Target, anti-sigma F factor antagonist: MGEIVKVKDDMLKINLKGEIDHHIASIIKDEIDRYIEKHKIKNILFNFKDVSFMDSSGVGMIIGRYKKLQKTGGKIGVIYLTPQVKKIFDISGLLNIVNCFRDEREAIEKL

Starting antibody Fv, numbered sequentially along each chain: VH: QVQLVQSGAEVKKPGASVKVSCKAFGYTFTIGSIHWVRQAPGQGLEWVGWIIILGDLTNYAQKFQGRVTMTRDTSISTAYMELSRLRSDDTAVYYCARRSASVSGLAIWGQGTMVTVSS VL: DIQMTQSPSSVSASVGDRVTIACRASESYYNRLNWYQQRPGKAPQLLIYAITNLLSGVPSRFSGSGSGTDFTLTINSLQPEDFATYYCQQSYPGPSTFGGGTKLEIK

Predicted starting complex, target first:
Amino acid sequence: MGEIVKVKDDMLKINLKGEIDHHIASIIKDEIDRYIEKHKIKNILFNFKDVSFMDSSGVGMIIGRYKKLQKTGGKIGVIYLTPQVKKIFDISGLLNIVNCFRDEREAIEKL
Amino acid sequence: QVQLVQSGAEVKKPGASVKVSCKAFGYTFTIGSIHWVRQAPGQGLEWVGWIIILGDLTNYAQKFQGRVTMTRDTSISTAYMELSRLRSDDTAVYYCARRSASVSGLAIWGQGTMVTVSS
Amino acid sequence: DIQMTQSPSSVSASVGDRVTIACRASESYYNRLNWYQQRPGKAPQLLIYAITNLLSGVPSRFSGSGSGTDFTLTINSLQPEDFATYYCQQSYPGPSTFGGGTKLEIK
């Protein structure tokens, strides 16, 4: 699954790892939702540097978090999309709902 | 060939609803997105909203909130836009459109559906 | 929603001229600006995506540029088929918006 870190008072950074399948997506969903409730998270940053694959479960997990954040005007950012994962973003419609950034510093400044 | 084919022209009275269909051909209609764009006669393009097929997630332009509903039926590869409580200024050609792979703009457009609202 | 201001609303030009069309966004941090051409009675056609990238099959006389909030479509050496209406589109995550259009007419 990977590391979840709070950045600023209201941003959650998720350092994803490996392959994002049904099982992993469910775990990530539950952990993010716990943080949102406990810490009043507004924005989420997904780090894909160490992600080799993501299926439709991962796409659905991101969509679900977007729906949750819309209630408070929150945004989703992504960094370090690998070529294979970028193709999934291109075809899935996720680029309609996420901001892509060059690196973490840019994401923290602009997200 | 990737292609979007829309339902035919409609004439409606004020207060009615219209449901325009957009059937997809030449690709797997289980993921991706469909955008809806309208154009009143002699006017510019106006974005209405989009639907992401997986998860049935929608987003609408503010002026259409509460009057538009976008849906899809993956079993027949078809997206729908329904606009309710029609008024004369809803008279327009309604387009569905989508991105192609690795292209961030709307590369593929349906032929358009003329919806005329007259009393 | 992000507002897109497009100028001029119309321009008259001759075959062979160079034309520049401007588009300004109300917010500065998004780089997914697209340009479309629309001929009368036809659906819009994508020309340029992500500010500068020509779609395959689009003539090289078309170019896009810009950054921040200010973007430009340039058409070098106009051809008869280029007389059409041009739209910019901002595709910021969430709602998208089009500019008001620029009608390019033959002088």

All structures and outcomes here are computed rather than measured, and real binding may differ.

The first variant carries light Tyr92→Pro, replacing a CDR-L3 tyrosine that hydrogen bonds to target Lys75. It is predicted to bind better and becomes the parent. The proline only grazes target Asn96, while light Tyr29 and heavy Gly32 each lose a hydrogen bond. These contacts do not explain the gain, though proline may stiffen the loop in a useful shape.

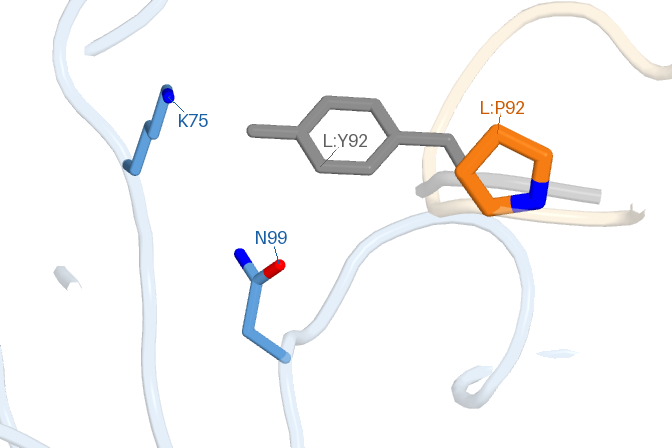
Light Tyr92→Pro with target Lys75 and Asn99, showing the old side chain in gray, the new one in orange and target residues in blue. Throughout, dashed lines are the polar contacts of just the one model drawn; the discussion ignores those that don't recur across predictions.

Heavy Thr28→Asn and Gly32→Ser in CDR-H1 come together with heavy Ile52→Leu in CDR-H2. The threonine has no lasting contact, the glycine brushes target Ile91, Ser92 and Gly93, and the isoleucine rests on Gly93. The predicted effect is positive, and all three are carried forward. Heavy Leu52 reaches target Ile63 and Ile97 as well as Gly93, while contacts at the other two positions change little. Broader hydrophobic packing may help, but no substitution can be credited alone.

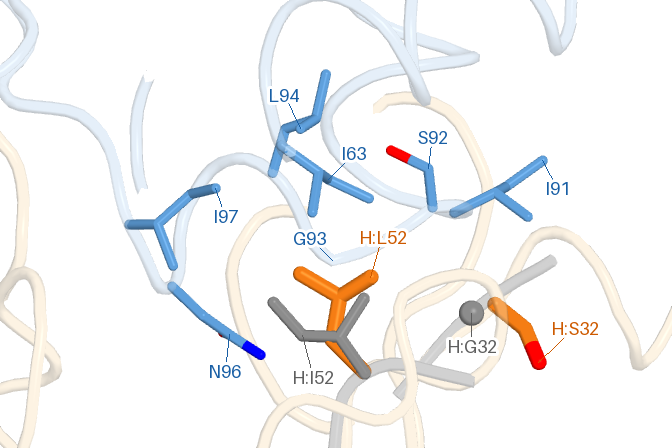
Heavy Ile52→Leu and Gly32→Ser with target Ile63, Ile91, Ser92, Gly93 and Ile97.

Heavy Ser33→Leu enlarges a CDR-H1 residue that lightly touches target Ile91, Ser92, Gly93 and Asn96. The variant scores far below the parent. Leucine packs against target Gly93 and Asn96, heavy Arg99 trades its hydrogen bond to target Asn96 for a salt bridge to Asp90, and heavy Ala101 loses its packing. The extra bulk probably displaces CDR-H3.

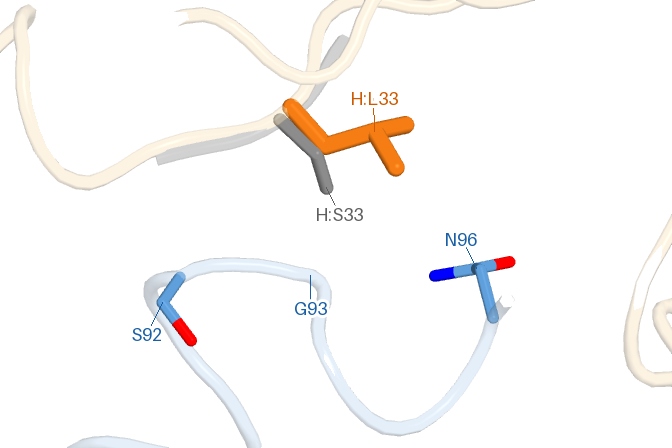
Heavy Ser33→Leu with target Ser92, Gly93 and Asn96.

Next door, heavy Ser32→Tyr replaces a serine in glancing contact with target Ile91 and Ser92. This is expected to reduce affinity sharply. The antibody can no longer be placed reliably on the target, so a lack of room for the ring is only a guess.

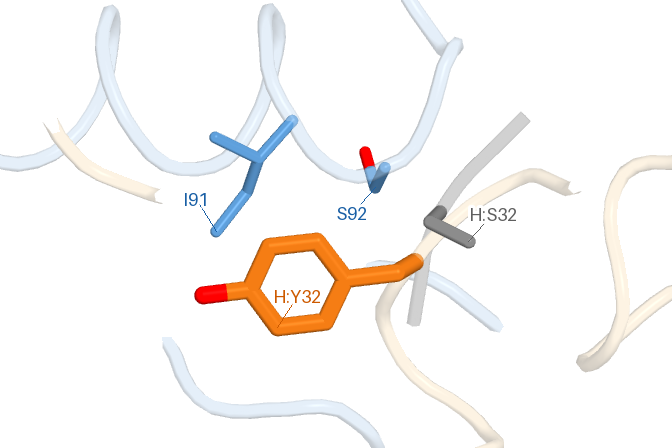
Heavy Ser32→Tyr with target Ile91 and Ser92.

Heavy Ser32→Gly, Leu52→Arg and Val103→Ala span the three heavy loops. The serine skims target Ile91 and Ser92, the leucine lies against Ile63, Gly93 and Ile97, and the valine backbone hydrogen bonds to Asp90. The variant is predicted to bind much worse, and its modelled complex is too uncertain to read. Placing a charge between the target's isoleucines is a plausible cause, although the other substitutions may contribute.

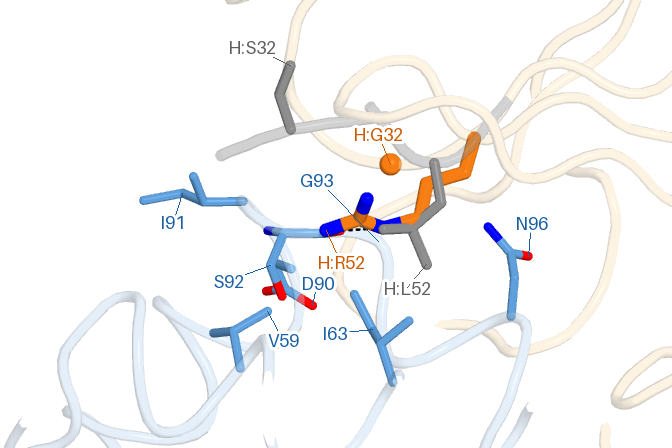
Heavy Leu52→Arg and Ser32→Gly with target Ile63, Ile91, Ser92 and Gly93.

Light Pro93→Ser removes a CDR-L3 ring that sits against target Ile97, Val98 and Asn99. The predicted effect is strongly negative. Serine still touches Ile97 and hydrogen bonds to Asn99, but light Tyr30 loses target Arg102 and light Arg32 loses its bond to the target Val98 backbone. Proline likely supplies both packing and a shape that keeps CDR-L1 in place.

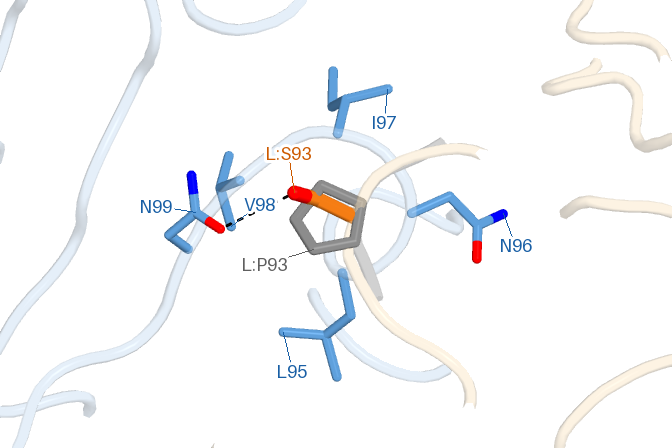
Light Pro93→Ser with target Ile97, Val98 and Asn99.

In CDR-H3, heavy Ser102→Gly trims a residue whose backbone hydrogen bonds to target Asp90. It is expected to enhance affinity and joins the parent. The backbone bond persists, heavy His35 bonds to target Asn96, and heavy Arg99 packs against target Leu95, though heavy Ala101 leaves target Ile91. Glycine's flexibility may let the loop settle more comfortably.

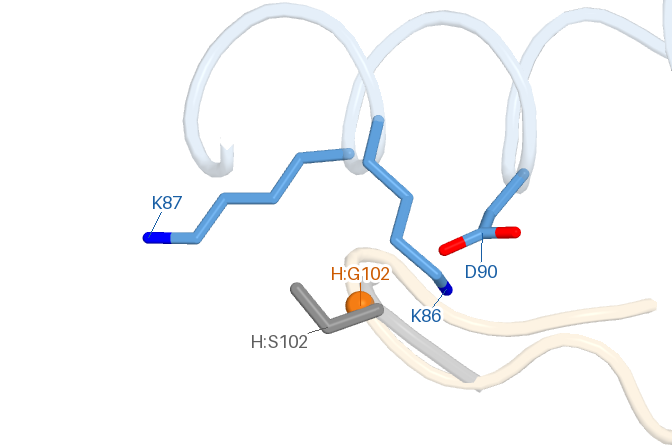
Heavy Ser102→Gly with target Lys86, Lys87 and Asp90.

Heavy Leu52→Asn puts a polar side chain of similar size where leucine meets target Ile63, Gly93 and Ile97. It is predicted to diminish binding. Asparagine exchanges that packing for a hydrogen bond to the target Ser92 backbone, apparently poor compensation for uncovering a hydrophobic patch.

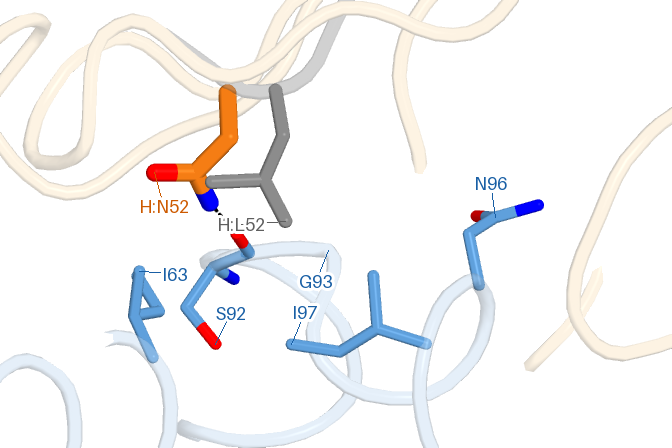
Heavy Leu52→Asn with target Ile63, Ser92, Gly93 and Ile97.

Another variant combines heavy Ile31→Leu, Leu52→Ile and Arg99→Pro. In the parent, the isoleucine touches target Ser56 and Ser92, the leucine covers Ile63, Gly93 and Ile97, and the arginine lies along Asp90 and Leu95 while bonding to Asn96. Predicted binding is about unchanged, and the parent is kept. Each new residue holds fewer target partners: Ser56 for heavy Leu31, Gly93 and Ile97 for heavy Ile52, and Asp90 for heavy Pro99. A new backbone bond from heavy Ser33 to target Ile91, and packing of heavy Leu57 against target Ile97, may offset the losses.

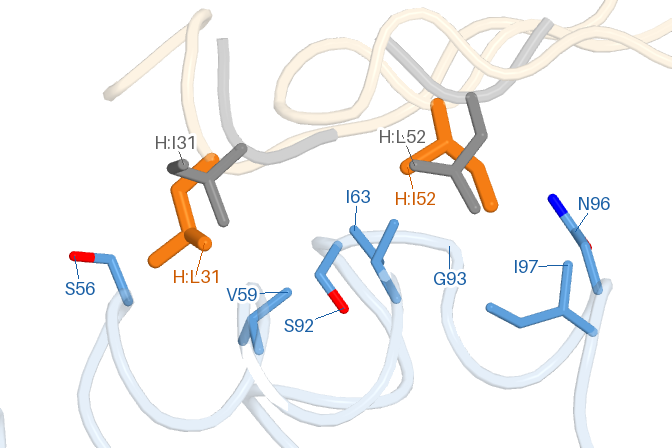
Heavy Leu52→Ile and Ile31→Leu with target Ser56, Ile63, Ser92, Gly93 and Ile97.

Heavy Ser100→Met is tested with light Tyr30→Met and Gly94→Lys. The serine grazes target Asp90 and Ile91, the tyrosine leans on target Cys100, Phe101 and Arg102, and the glycine bonds backbone to backbone with target Asn96. The variant scores below the parent. Heavy Met100 adds no contact, and neither new light residue engages the target steadily. The light-chain losses are the likely cause, but their shares cannot be separated.

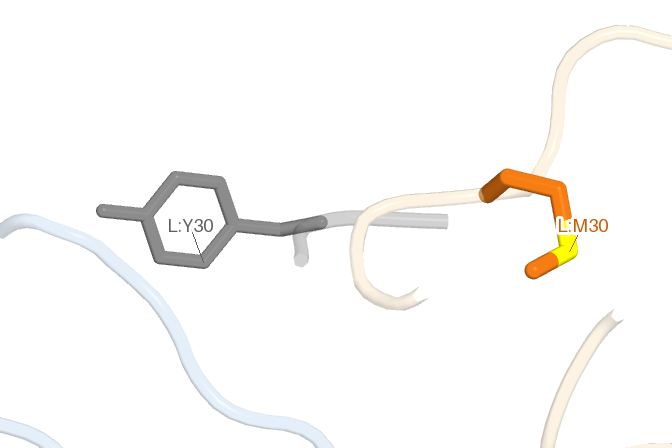
Light Tyr30→Met, with the parent overlaid on the variant's pose and no target residue near enough to draw.

Heavy Arg99→Leu replaces the arginine that contacts target Asp90, Leu95 and Asn96. The predicted effect is negative. Leucine retains only Asp90, yet so did proline in the earlier combination, so the lost contacts alone may not explain the result.

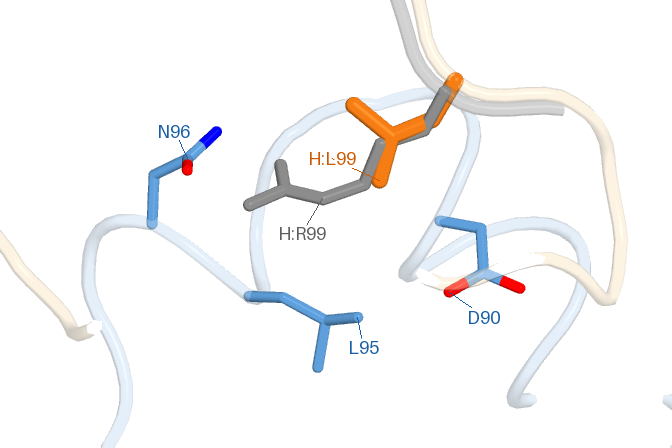
Heavy Arg99→Leu with target Asp90, Leu95 and Asn96.

Heavy Ile31→Thr alters the CDR-H1 residue resting on target Ser56 and Ser92. It is predicted to bind far worse. Threonine keeps only Ser56. Leucine did the same in a combination with no net cost, which suggests that nonpolar bulk matters more here than the Ser92 contact itself.

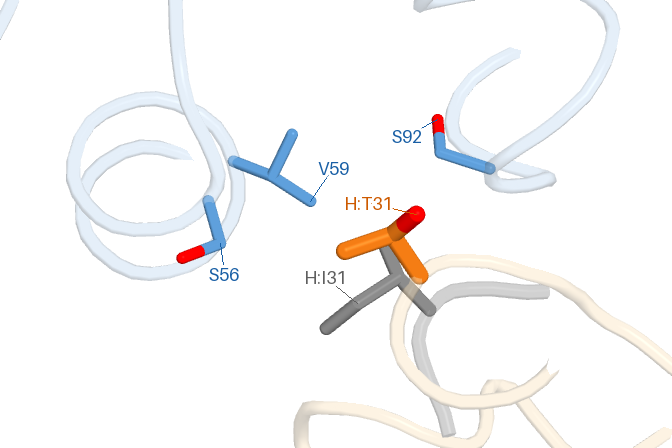
Heavy Ile31→Thr with target Ser56, Val59 and Ser92.

Heavy Arg99→Met accompanies light Arg32→His and Pro93→Gln. The heavy arginine contacts target Asp90, Leu95 and Asn96, the light arginine hydrogen bonds to the target backbone at Leu95 and Val98, and the proline packs along Ile97 to Asn99. The set is expected to reduce affinity greatly. Methionine makes only faint contact, histidine has no steady partner, and glutamine just bonds to target Asn99. A loosened grip on this whole stretch is the likely reason, consistent with the earlier loss of light Pro93 alone.

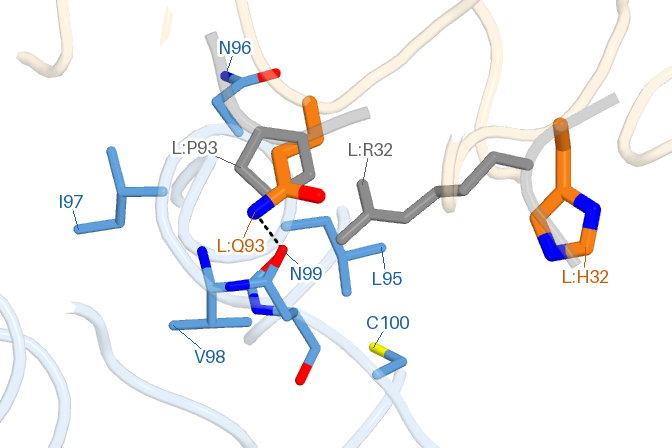
Light Pro93→Gln and Arg32→His with target Leu95 through Cys100.

In CDR-H2, heavy Trp50→Tyr shrinks the aromatic group lying against target Asn96 and Ile97. The variant is predicted to bind worse. Tyrosine stays on Asn96 and hydrogen bonds to its backbone but loses Ile97, and heavy Ile31, Leu54 and Arg99 each shed a contact. The broader indole probably fills this space better.

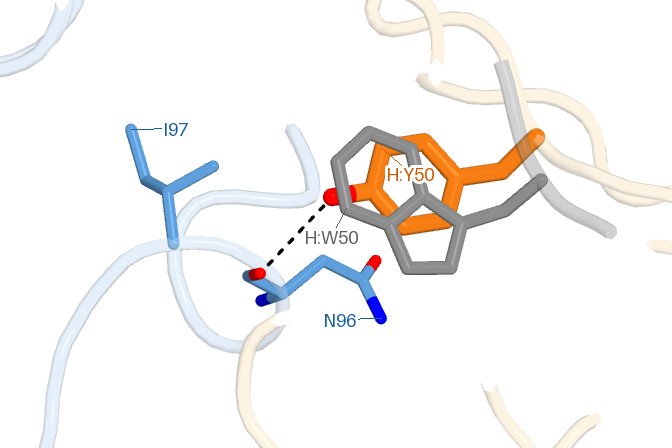
Heavy Trp50→Tyr with target Asn96 and Ile97.

Heavy Arg99→Pro is tried alone, again removing the side chain that meets target Asp90, Leu95 and Asn96. It scores about level with the parent and is not adopted. Proline keeps only Asp90, while heavy Ser33 gains hydrogen bonding to the target Ile91 backbone. Leucine gave similar contacts and fared worse, so proline may compensate through loop shape.

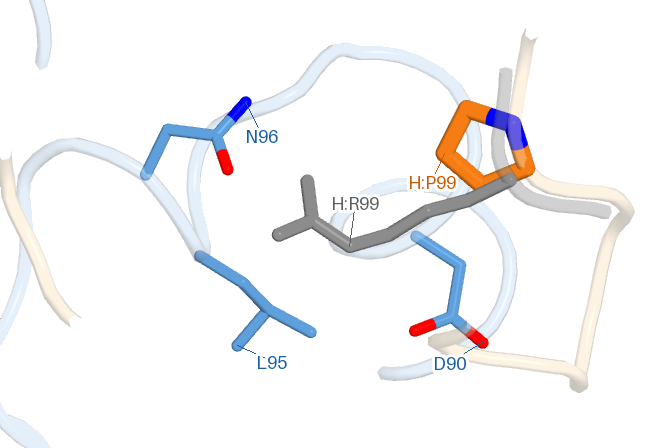
Heavy Arg99→Pro with target Asp90, Leu95 and Asn96.

Heavy Arg98→Gln removes a charge from a CDR-H3 residue that only brushes target Ile91. The predicted effect is neutral, and the parent stands. Glutamine is equally peripheral, which may explain the tolerance. New contacts from heavy Ala101 to target Ile91 and from heavy Gly102 to target Lys86 bring no evident benefit.

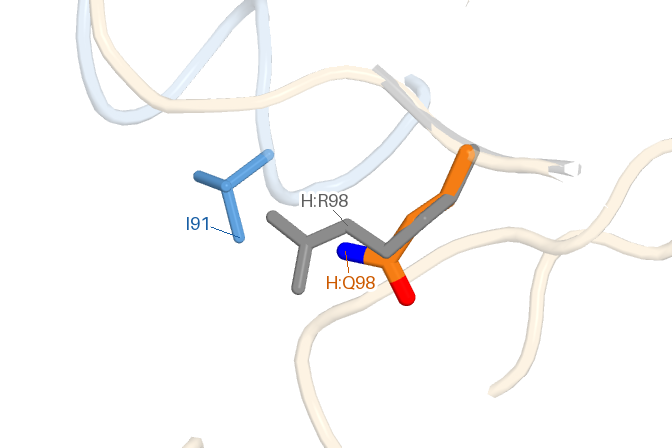
Heavy Arg98→Gln with target Ile91.

The best design overall carries light Tyr92→Pro and heavy Thr28→Asn, Gly32→Ser, Ile52→Leu and Ser102→Gly. It is predicted to bind far better than the starting antibody, with a confidently modelled interface.

Its sequence: VH: QVQLVQSGAEVKKPGASVKVSCKAFGYNFTISSIHWVRQAPGQGLEWVGWILILGDLTNYAQKFQGRVTMTRDTSISTAYMELSRLRSDDTAVYYCARRSAGVSGLAIWGQGTMVTVSS VL: DIQMTQSPSSVSASVGDRVTIACRASESYYNRLNWYQQRPGKAPQLLIYAITNLLSGVPSRFSGSGSGTDFTLTINSLQPEDFATYYCQQSPPGPSTFGGGTKLEIK

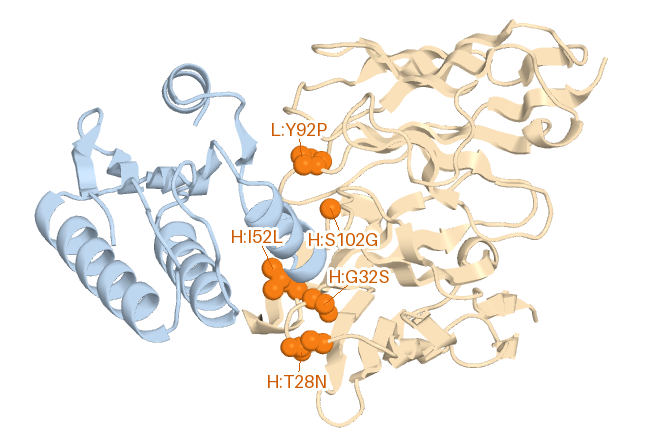
The final complex, with the target in pale blue, the antibody in pale orange and side chains that differ from the start as orange spheres.

The predictions favor a binder that covers target Ile63, Gly93 and Ile97 with hydrophobic side chains, notably tryptophan at heavy 50 and leucine or perhaps isoleucine at heavy 52, and keeps a sizeable aliphatic residue at heavy 31. Hydrogen bonds surround this packing: heavy Ser33, heavy His35 and the light Gly94 backbone hold target Asn96, while the backbone of heavy Gly102 and Val103 holds target Asp90. On the light chain, prolines are preferred at 92 and 93. Light Tyr30 and Arg32 also engage the target between Leu95 and Arg102, although they were replaced only in combinations.

The predictions also favor small residues at heavy 32, 33 and 102, and they tolerate glutamine at heavy 98 and proline, but not leucine, at heavy 99. They argue against bulk at heavy 32 or 33, polar residues at heavy 31 or 52, and giving up packing for a new hydrogen bond at heavy 50, heavy 52 or light 93.